# Fitting a minibinder to a helix-and-loop surface

How does a small protein cover oily side chains while accommodating the charges beside them? That is the problem posed by the CXXX repeat peptide modification system protein from Clostridium, where hydrophobic helical surface lies alongside polar residues and an acidic loop. Effects on binding are judged here by computer, so structures and outcomes alike are predictions, not measurements.

Target sequence: MNGKVVVEIDKKDRDKMSELYQKITSMKSLLGIWHNDDLIEINEKNWFQKRLSKDLKKSDKEYNNLWSYIVSKYNLDKKNIERYYLDFEECMIYLTD

Starting binder, 76 residues: MEELKAEVLEAFNDVVNKISEHTSYAKVRKGMKKVIEELIEEIDEVEEEEETEEEKFKKVKKLAGRAFLKIYALLQ

The two are predicted to dock like this:
Amino acid sequence: MNGKVVVEIDKKDRDKMSELYQKITSMKSLLGIWHNDDLIEINEKNWFQKRLSKDLKKSDKEYNNLWSYIVSKYNLDKKNIERYYLDFEECMIYLTD
Amino acid sequence: MEELKAEVLEAFNDVVNKISEHTSYAKVRKGMKKVIEELIEEIDEVEEEEETEEEKFKKVKKLAGRAFLKIYALLQ
Repeated sequence: MNGKVVVEIDKKDRDKMSELYQKITSMKSLLGIWHNDDLIEINEKNWFQKRLSKDLKKSDKEYNNLWSYIVSKYNLDKKNIERYYLDFEECMIYLTD
Repeated sequence: MEELKAEVLEAFNDVVNKISEHTSYAKVRKGMKKVIEELIEEIDEVEEEEETEEEKFKKVKKLAGRAFLKIYALLQ
């Protein structure tokens, strides 16, 4: 990811971001099977579909809240919140174009 | 039946591989591996049943549905 270095963050904060990011992307990957009705059959599909959507929305909200926390803690610009990129290996936030 | 079994296992293995790339959870990874191993055994048992191919297809899709739910639970 190309961008300008902004700040190095605590490993504890990086770990929280990484864990939630991995959970969200993993759930999205799994849902690829869900949309293939030819391969699986699930009882009470409509009820469970609503549950999956709710769980994913909850996780997305938690991720956004964590980003807001990071922006506040490290004195970042709220207007750029969608342009920040966190490199999990370096514990470094970049500002992308 | 061979085609459905192959398609189901390919889809689950592919997704589990992608999830394993995203997560560092050793327990989640081991749990998903166990779910797939059980699914293979269950499908093999369905193949040996005295049922029509149509009934076998329905059973395999239900087994795959249960495997999906087990993996989803591991991600929570």

Every replacement is in the binder. Each candidate is built from and compared with the baseline, the best design so far, which changes only where stated.

## The binder's helical face and its edges

Problem: What happens with aspartate in place of Val15 in helix 1 and tryptophan in place of Phe68 in helix 3?

Solution: Predicted binding is far weaker, with no reliable pose. In the baseline, both residues rest against target Leu30 and Ile33. Burying a charge is costly and tryptophan may be too bulky, so either could be responsible.

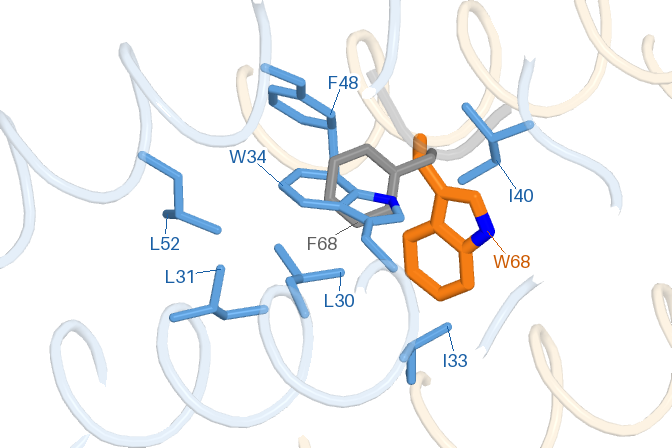
Tryptophan replacing Phe68 near target Leu30, Ile33 and Trp34, with old side chains gray, new ones orange and target residues blue. These views use one predicted model apiece and draw its polar contacts as dashes; some don't hold up in repeat predictions, and the text doesn't count them.

Problem: How about arginine in place of Glu7 in helix 1 and glutamate in place of Lys62 in helix 3?

Solution: Predicted binding is essentially unchanged. Arg7 hydrogen-bonds to the backbone of target Asp37 and packs against Leu39, while position 62 nearly loses touch with target Glu41. The effects may be minor or may cancel.

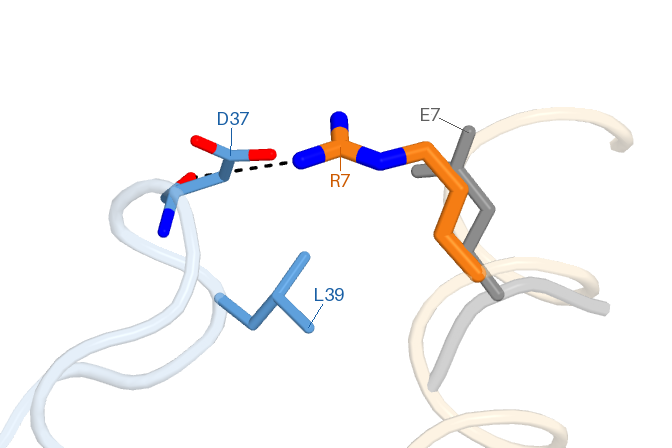
Arginine replacing Glu7, with target Asp37 and Leu39.

Problem: What follows from glutamine in place of loop residue Ser24 and glutamate in place of Phe68?

Solution: The candidate is predicted to bind far more weakly and has no dependable placement. Ser24 makes a backbone hydrogen bond with target Gln22, but the likelier trouble is a carboxylate where Phe68 meets target Trp34, Ile40 and Leu52.

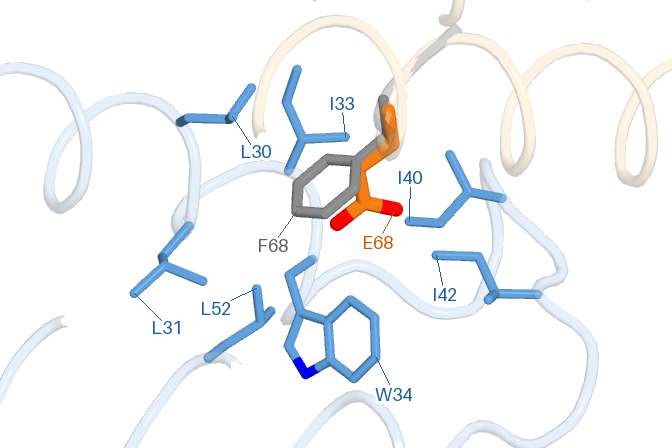
Glutamate replacing Phe68, overlaid on the baseline pose near target Trp34, Ile40 and Leu52.

Problem: Consider leucine in place of Val15, isoleucine in place of loop residue His22, and glutamate in place of both Lys62 and helix 3's Tyr72. What results?

Solution: Predicted binding drops sharply, leaving the pose uncertain. Tyr72 lies against target Met27, Leu30, Phe48 and Leu52 and hydrogen-bonds to Asp55. Glutamate lacks the ring and could repel that aspartate, though the other replacements may contribute.

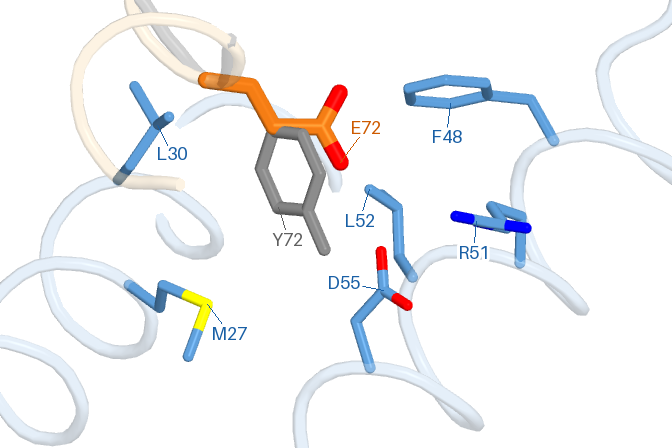
Glutamate replacing Tyr72, overlaid on the baseline pose near target Phe48, Leu52 and Asp55.

Problem: What about alanine in place of Leu4 in helix 1 and proline in place of Lys61 in helix 3?

Solution: Modelled binding is much weaker, and no convincing complex forms. Leu4 only grazes the target, whereas Lys61 hydrogen-bonds to target Asp38 and, backbone to backbone, Glu41. Proline has no amide hydrogen and may also distort the helix.

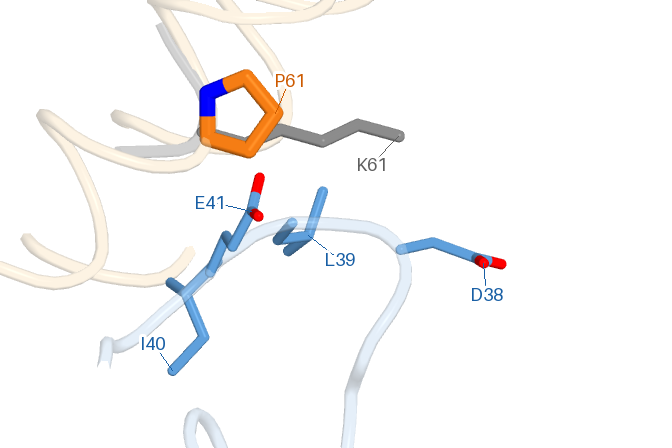
Proline replacing Lys61, overlaid on the baseline pose beside target Asp38 through Glu41.

Problem: Helix 1 takes asparagine in place of Phe12 and leucine in place of Lys18; helix 3 takes lysine in place of Ile71 and glutamate in place of Leu75. What happens?

Solution: Far weaker binding is predicted, without a settled pose. Phe12 covers target Ile33 and Ile40, while Ile71 and Leu75 cover target Leu30. Making all three polar plausibly strips away that hydrophobic cover.

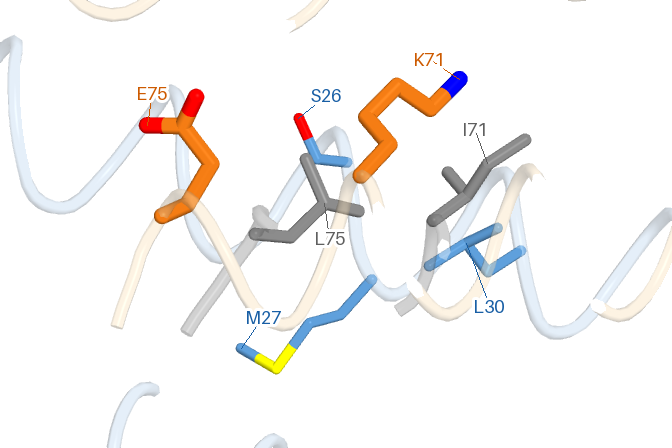
Lysine replacing Ile71 and glutamate replacing Leu75, near target Ser26, Met27 and Leu30.

Problem: What comes of tyrosine in place of Leu4, asparagine in place of Lys18, valine in place of loop residue Ile19 and leucine in place of Phe68?

Solution: Predicted binding is stronger, and all four enter the baseline. Tyr4 hydrogen-bonds to the backbone of target Leu39. Where Lys18 only brushed target Ser29, Asn18 hydrogen-bonds to it and to the Thr25 backbone. Val19 and Leu68 touch less than their predecessors, with Leu68 resting on target Ile33, Trp34 and Phe48. The new hydrogen bonds may explain the gain, but no replacement is tested alone.

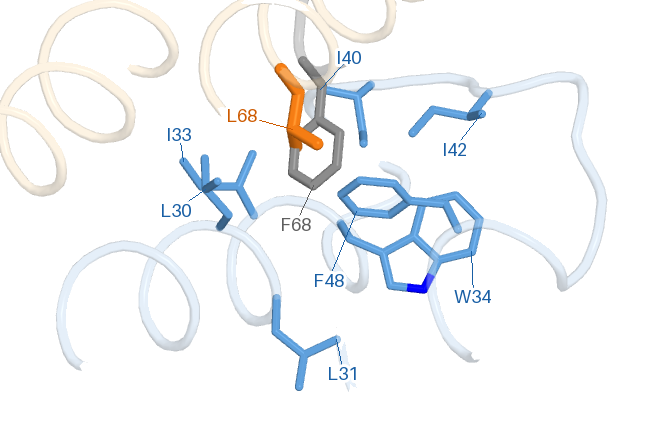
Leucine replacing Phe68, near target Ile33, Trp34 and Phe48.

## Around the target's Leu30 and Ile33

Problem: Within helix 1, what is the effect of leucine in place of Ala11 and tyrosine in place of Phe12?

Solution: Predicted binding holds about level. Both positions still meet target Ile33, and Tyr12 also reaches Ile40, but binder Asn18 loses its bond to the target's Thr25 backbone. Larger side chains seem tolerated here without net benefit.

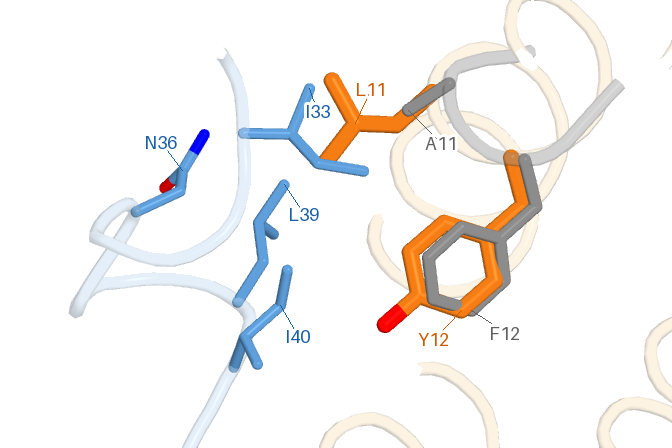
Leucine replacing Ala11 and tyrosine replacing Phe12, near target Ile33 and Ile40.

Problem: And within helix 3, isoleucine in place of Ala64 with aspartate in place of Leu75?

Solution: Computed binding weakens greatly, and the binder's position becomes doubtful. Isoleucine could crowd target Leu39 and Ile40, which Ala64 just skims. Aspartate, a poor helix former, also puts a charge where Leu75 packs against target Ser26.

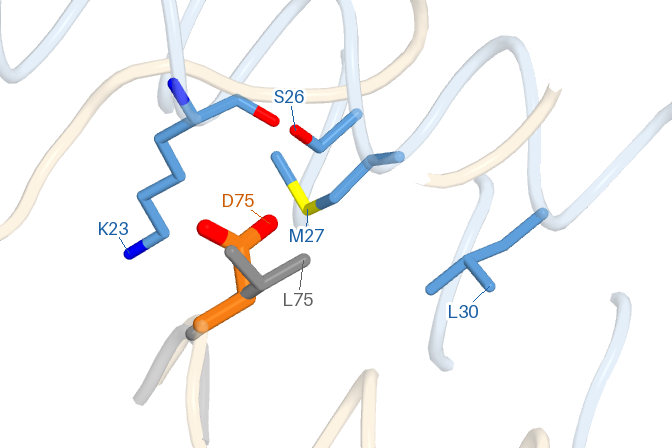
Aspartate replacing Leu75, overlaid on the baseline pose near target Ser26, Met27 and Leu30.

Problem: What of histidine in place of Val19 and proline in place of Ser20 in the loop, plus arginine in place of Leu68 and tyrosine in place of Leu75?

Solution: Predicted binding is much weaker, with no trustworthy pose. Arginine brings charge to target Ile33, Trp34 and Phe48, and proline may disrupt Ser20's backbone bond with target Gln22. The causes cannot be separated.

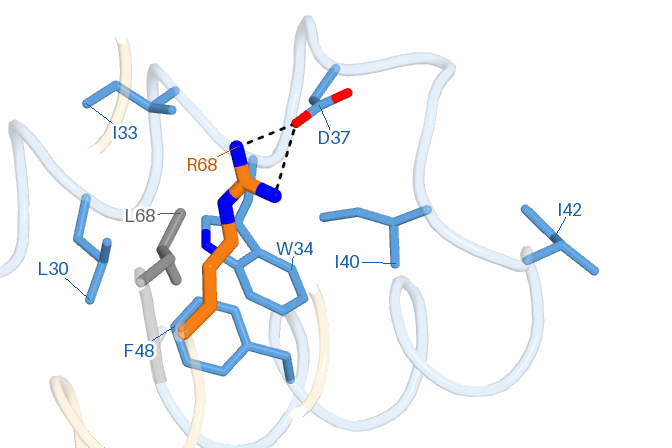
Arginine replacing Leu68, near target Ile33, Trp34 and Phe48.

## The binder's loop and the neighbouring helices

Problem: What happens in the loop with threonine in place of Ser24 and methionine in place of Tyr25?

Solution: Stronger binding is predicted, and both join the baseline. Ser24 hardly reaches target Glu19, whereas Thr24 hydrogen-bonds to it and packs against both it and Asp15. Met25 keeps tyrosine's contacts with target Glu19 and Gln22 but gives up Lys23. Threonine's methyl group and flexible methionine may together seat the loop better.

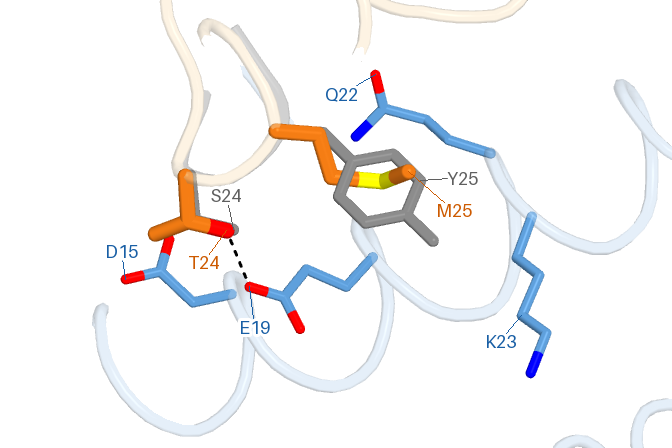
Threonine replacing Ser24 and methionine replacing Tyr25, near target Asp15, Glu19 and Gln22.

Problem: How does arginine in place of Glu7 fare alongside glutamine in place of Leu75?

Solution: Predicted binding falls steeply. Arg7 gains a salt bridge with target Asp38 and Gln75 a hydrogen bond to target Ser26, but binder Lys61 and Gln76 lose bonds to target Asp37 and Asp55, respectively. Since Arg7 appeared in an earlier neutral pair, suspicion falls on losing leucine's nonpolar packing.

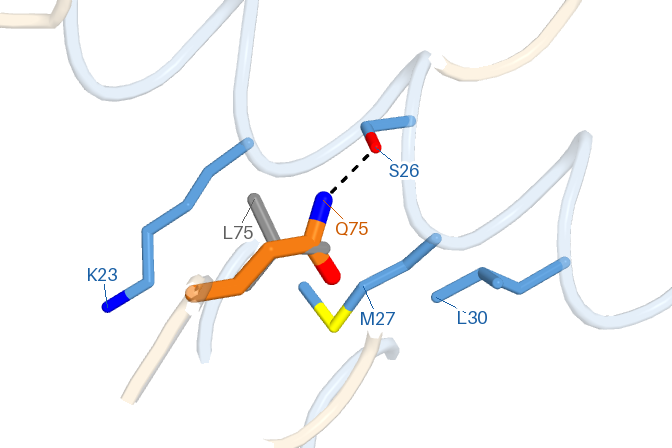
Glutamine replacing Leu75, near target Ser26, Met27 and Leu30.

Problem: What about tyrosine in place of Val19 and alanine in place of Ile71?

Solution: This candidate's predicted binding is far weaker. Tyr19 gives up valine's contact with target Gln22 and merely brushes Ser26, while Ala71 no longer reaches target Leu30. Binder Val15 and Asn18 also lose packing on target Ser26, suggesting a shifted fit.

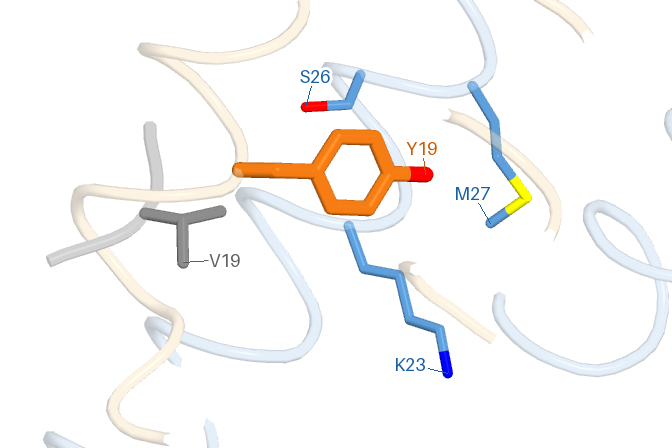
Tyrosine replacing Val19 near target Lys23, Ser26 and Met27, with the old binder overlaid on the new pose.

Problem: What does methionine do in place of both Ala64 and Leu68?

Solution: Predicted binding is weaker. Met64 packs on target Ile40, and Met68 adds target Leu30, Ile40 and Ile42 to leucine's partners. Binder Lys61, however, loses packing on target Asp38 and Ile40, and its hydrogen bond moves from Asp37 to Asp38. More hydrophobic contact may come at the cost of fit to that loop.

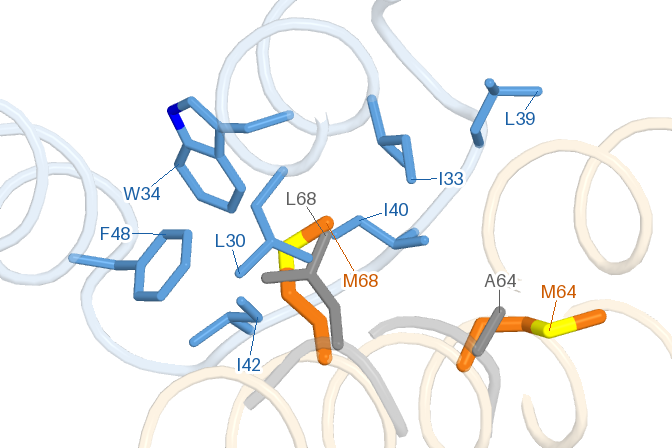
Methionine replacing Ala64 and Leu68, near target Leu30, Ile40 and Ile42.

Problem: What follows from serine in place of Ala11 and alanine in place of Phe12?

Solution: Modelled binding is greatly weakened, and no clear pose emerges. Both original residues pack on target Ile33. Leucine and tyrosine were tolerated here, so this smaller, more polar pair probably covers too little.

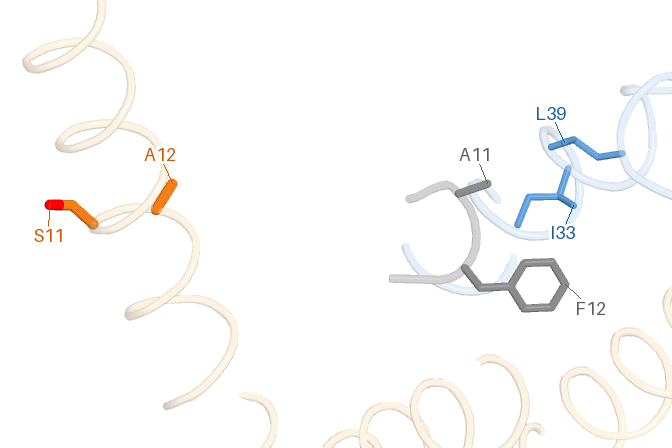
Serine replacing Ala11 and alanine replacing Phe12, overlaid on the baseline pose near target Ile33 and Leu39.

Problem: What results from glutamate in place of loop residues Thr23 and Met25, isoleucine in place of Met32 in helix 2, and arginine in place of terminal Gln76?

Solution: Much weaker binding is predicted. Glu25 sits near target Glu19, and Arg76 near target Arg51, so repulsion is a likely cause. Hydrogen bonds vanish too: binder position 23 to target Gln22, binder Thr24 to target Glu19, and binder position 76 to target Arg51 and Asp55.

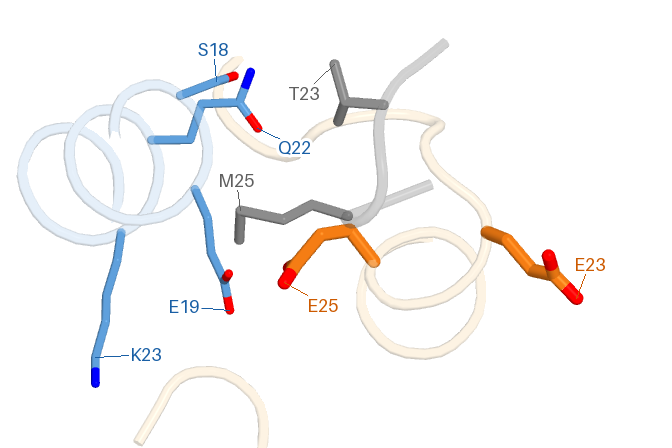
Glutamate replacing Thr23 and Met25, near target Glu19 and Gln22.

## The target's acidic loop and polar helix

Problem: How about isoleucine in place of Val19 and arginine in place of Lys61?

Solution: Predicted binding barely moves. Ile19 packs on target Gln22 as valine does. Arg61 keeps lysine's contacts, adding a salt bridge with target Glu41 and a bond to the Ile40 backbone. The contacts do not explain why these additions bring no gain.

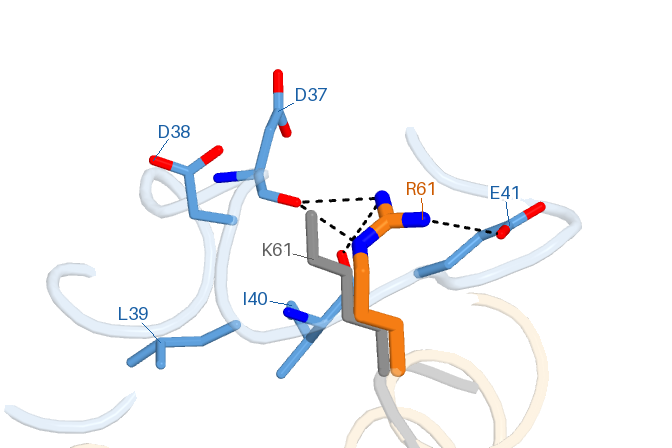
Arginine replacing Lys61, beside target Asp37 through Glu41.

Problem: What happens with serine in place of Met25 and alanine in place of Leu75?

Solution: Predicted binding is far weaker, and the pose is unreliable. Met25 lies against target Glu19 and Gln22, and Leu75 against target Ser26. Shortening both presumably removes packing, which even polar residues can offer.

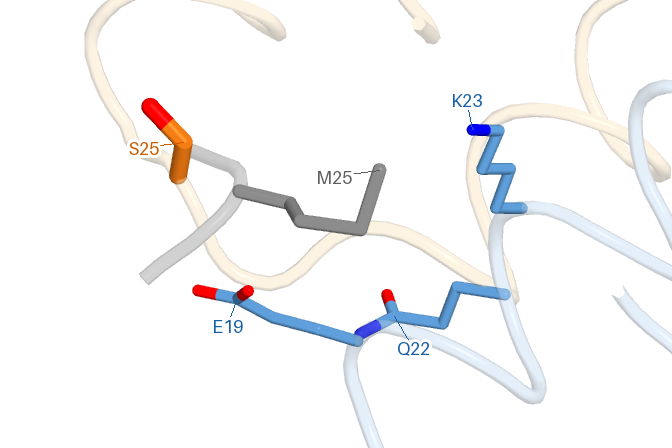
Serine replacing Met25, overlaid on the baseline pose near target Glu19, Gln22 and Lys23.

Problem: What comes of arginine in place of Tyr4, glutamine in place of Asn18, aspartate in place of Ala64 and phenylalanine in place of helix 3's Leu69?

Solution: The prediction is for much weaker binding. Arg4 trades tyrosine's hold on target Leu39 for salt bridges with Asp37 and Asp38. Gln18 shifts its backbone partner from target Thr25 to Ser26, and Phe69 adds target Trp47. Binder Lys61 and Gln76 each lose a hydrogen bond, and Asp64 brings negative charge near the acidic loop. These costs may outweigh the new contacts.

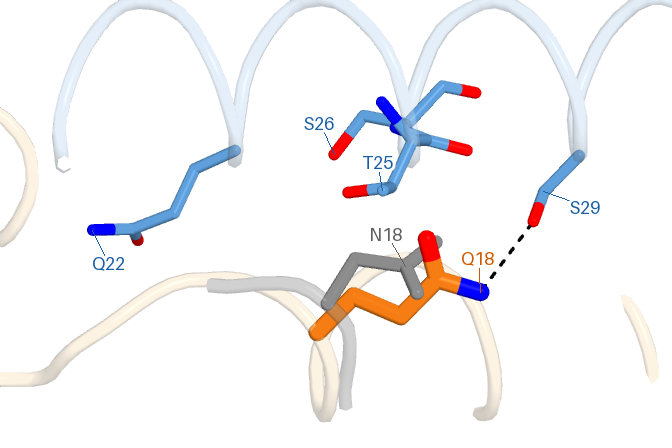
Glutamine replacing Asn18, near target Thr25, Ser26 and Ser29.

## What this target wants

The best design carries Tyr4, Asn18, Val19, Thr24, Met25 and Leu68. It has a confidently modelled interface and stronger predicted binding than the start.

Final sequence: MEEYKAEVLEAFNDVVNNVSEHTTMAKVRKGMKKVIEELIEEIDEVEEEEETEEEKFKKVKKLAGRALLKIYALLQ

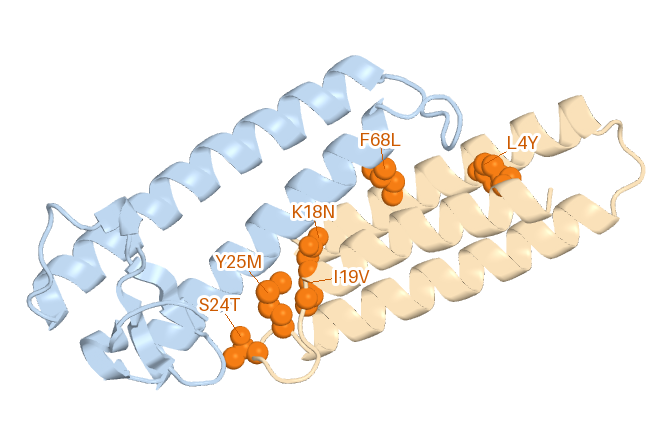
The final complex, target pale blue and binder pale orange, with side chains that differ from the start as orange spheres.

The predictions favor a hydrophobic centre: binder Phe12, Val15, Leu68, Leu69, Ile71 and Tyr72 covering target Leu30, Ile33, Trp34 and Phe48, with binder Leu75 alongside. Every candidate that replaces Leu75 fares far worse, though each carries other changes.

Around that centre, they favor neutral hydrogen-bonding side chains: binder Tyr4 at target Leu39, binder Asn18 at target Thr25 and Ser29, binder Thr24 at target Glu19, and binder Tyr72 and Gln76 at target Asp55. Binder Met25 supplies packing, and position 61 suits lysine or arginine against the acidic loop.

They disfavor charges in the centre, like charges facing target Glu19 or Arg51, prolines at backbone contacts, and trimming packing residues to alanine or serine. Added salt bridges or broader contact do not by themselves ensure stronger predicted binding.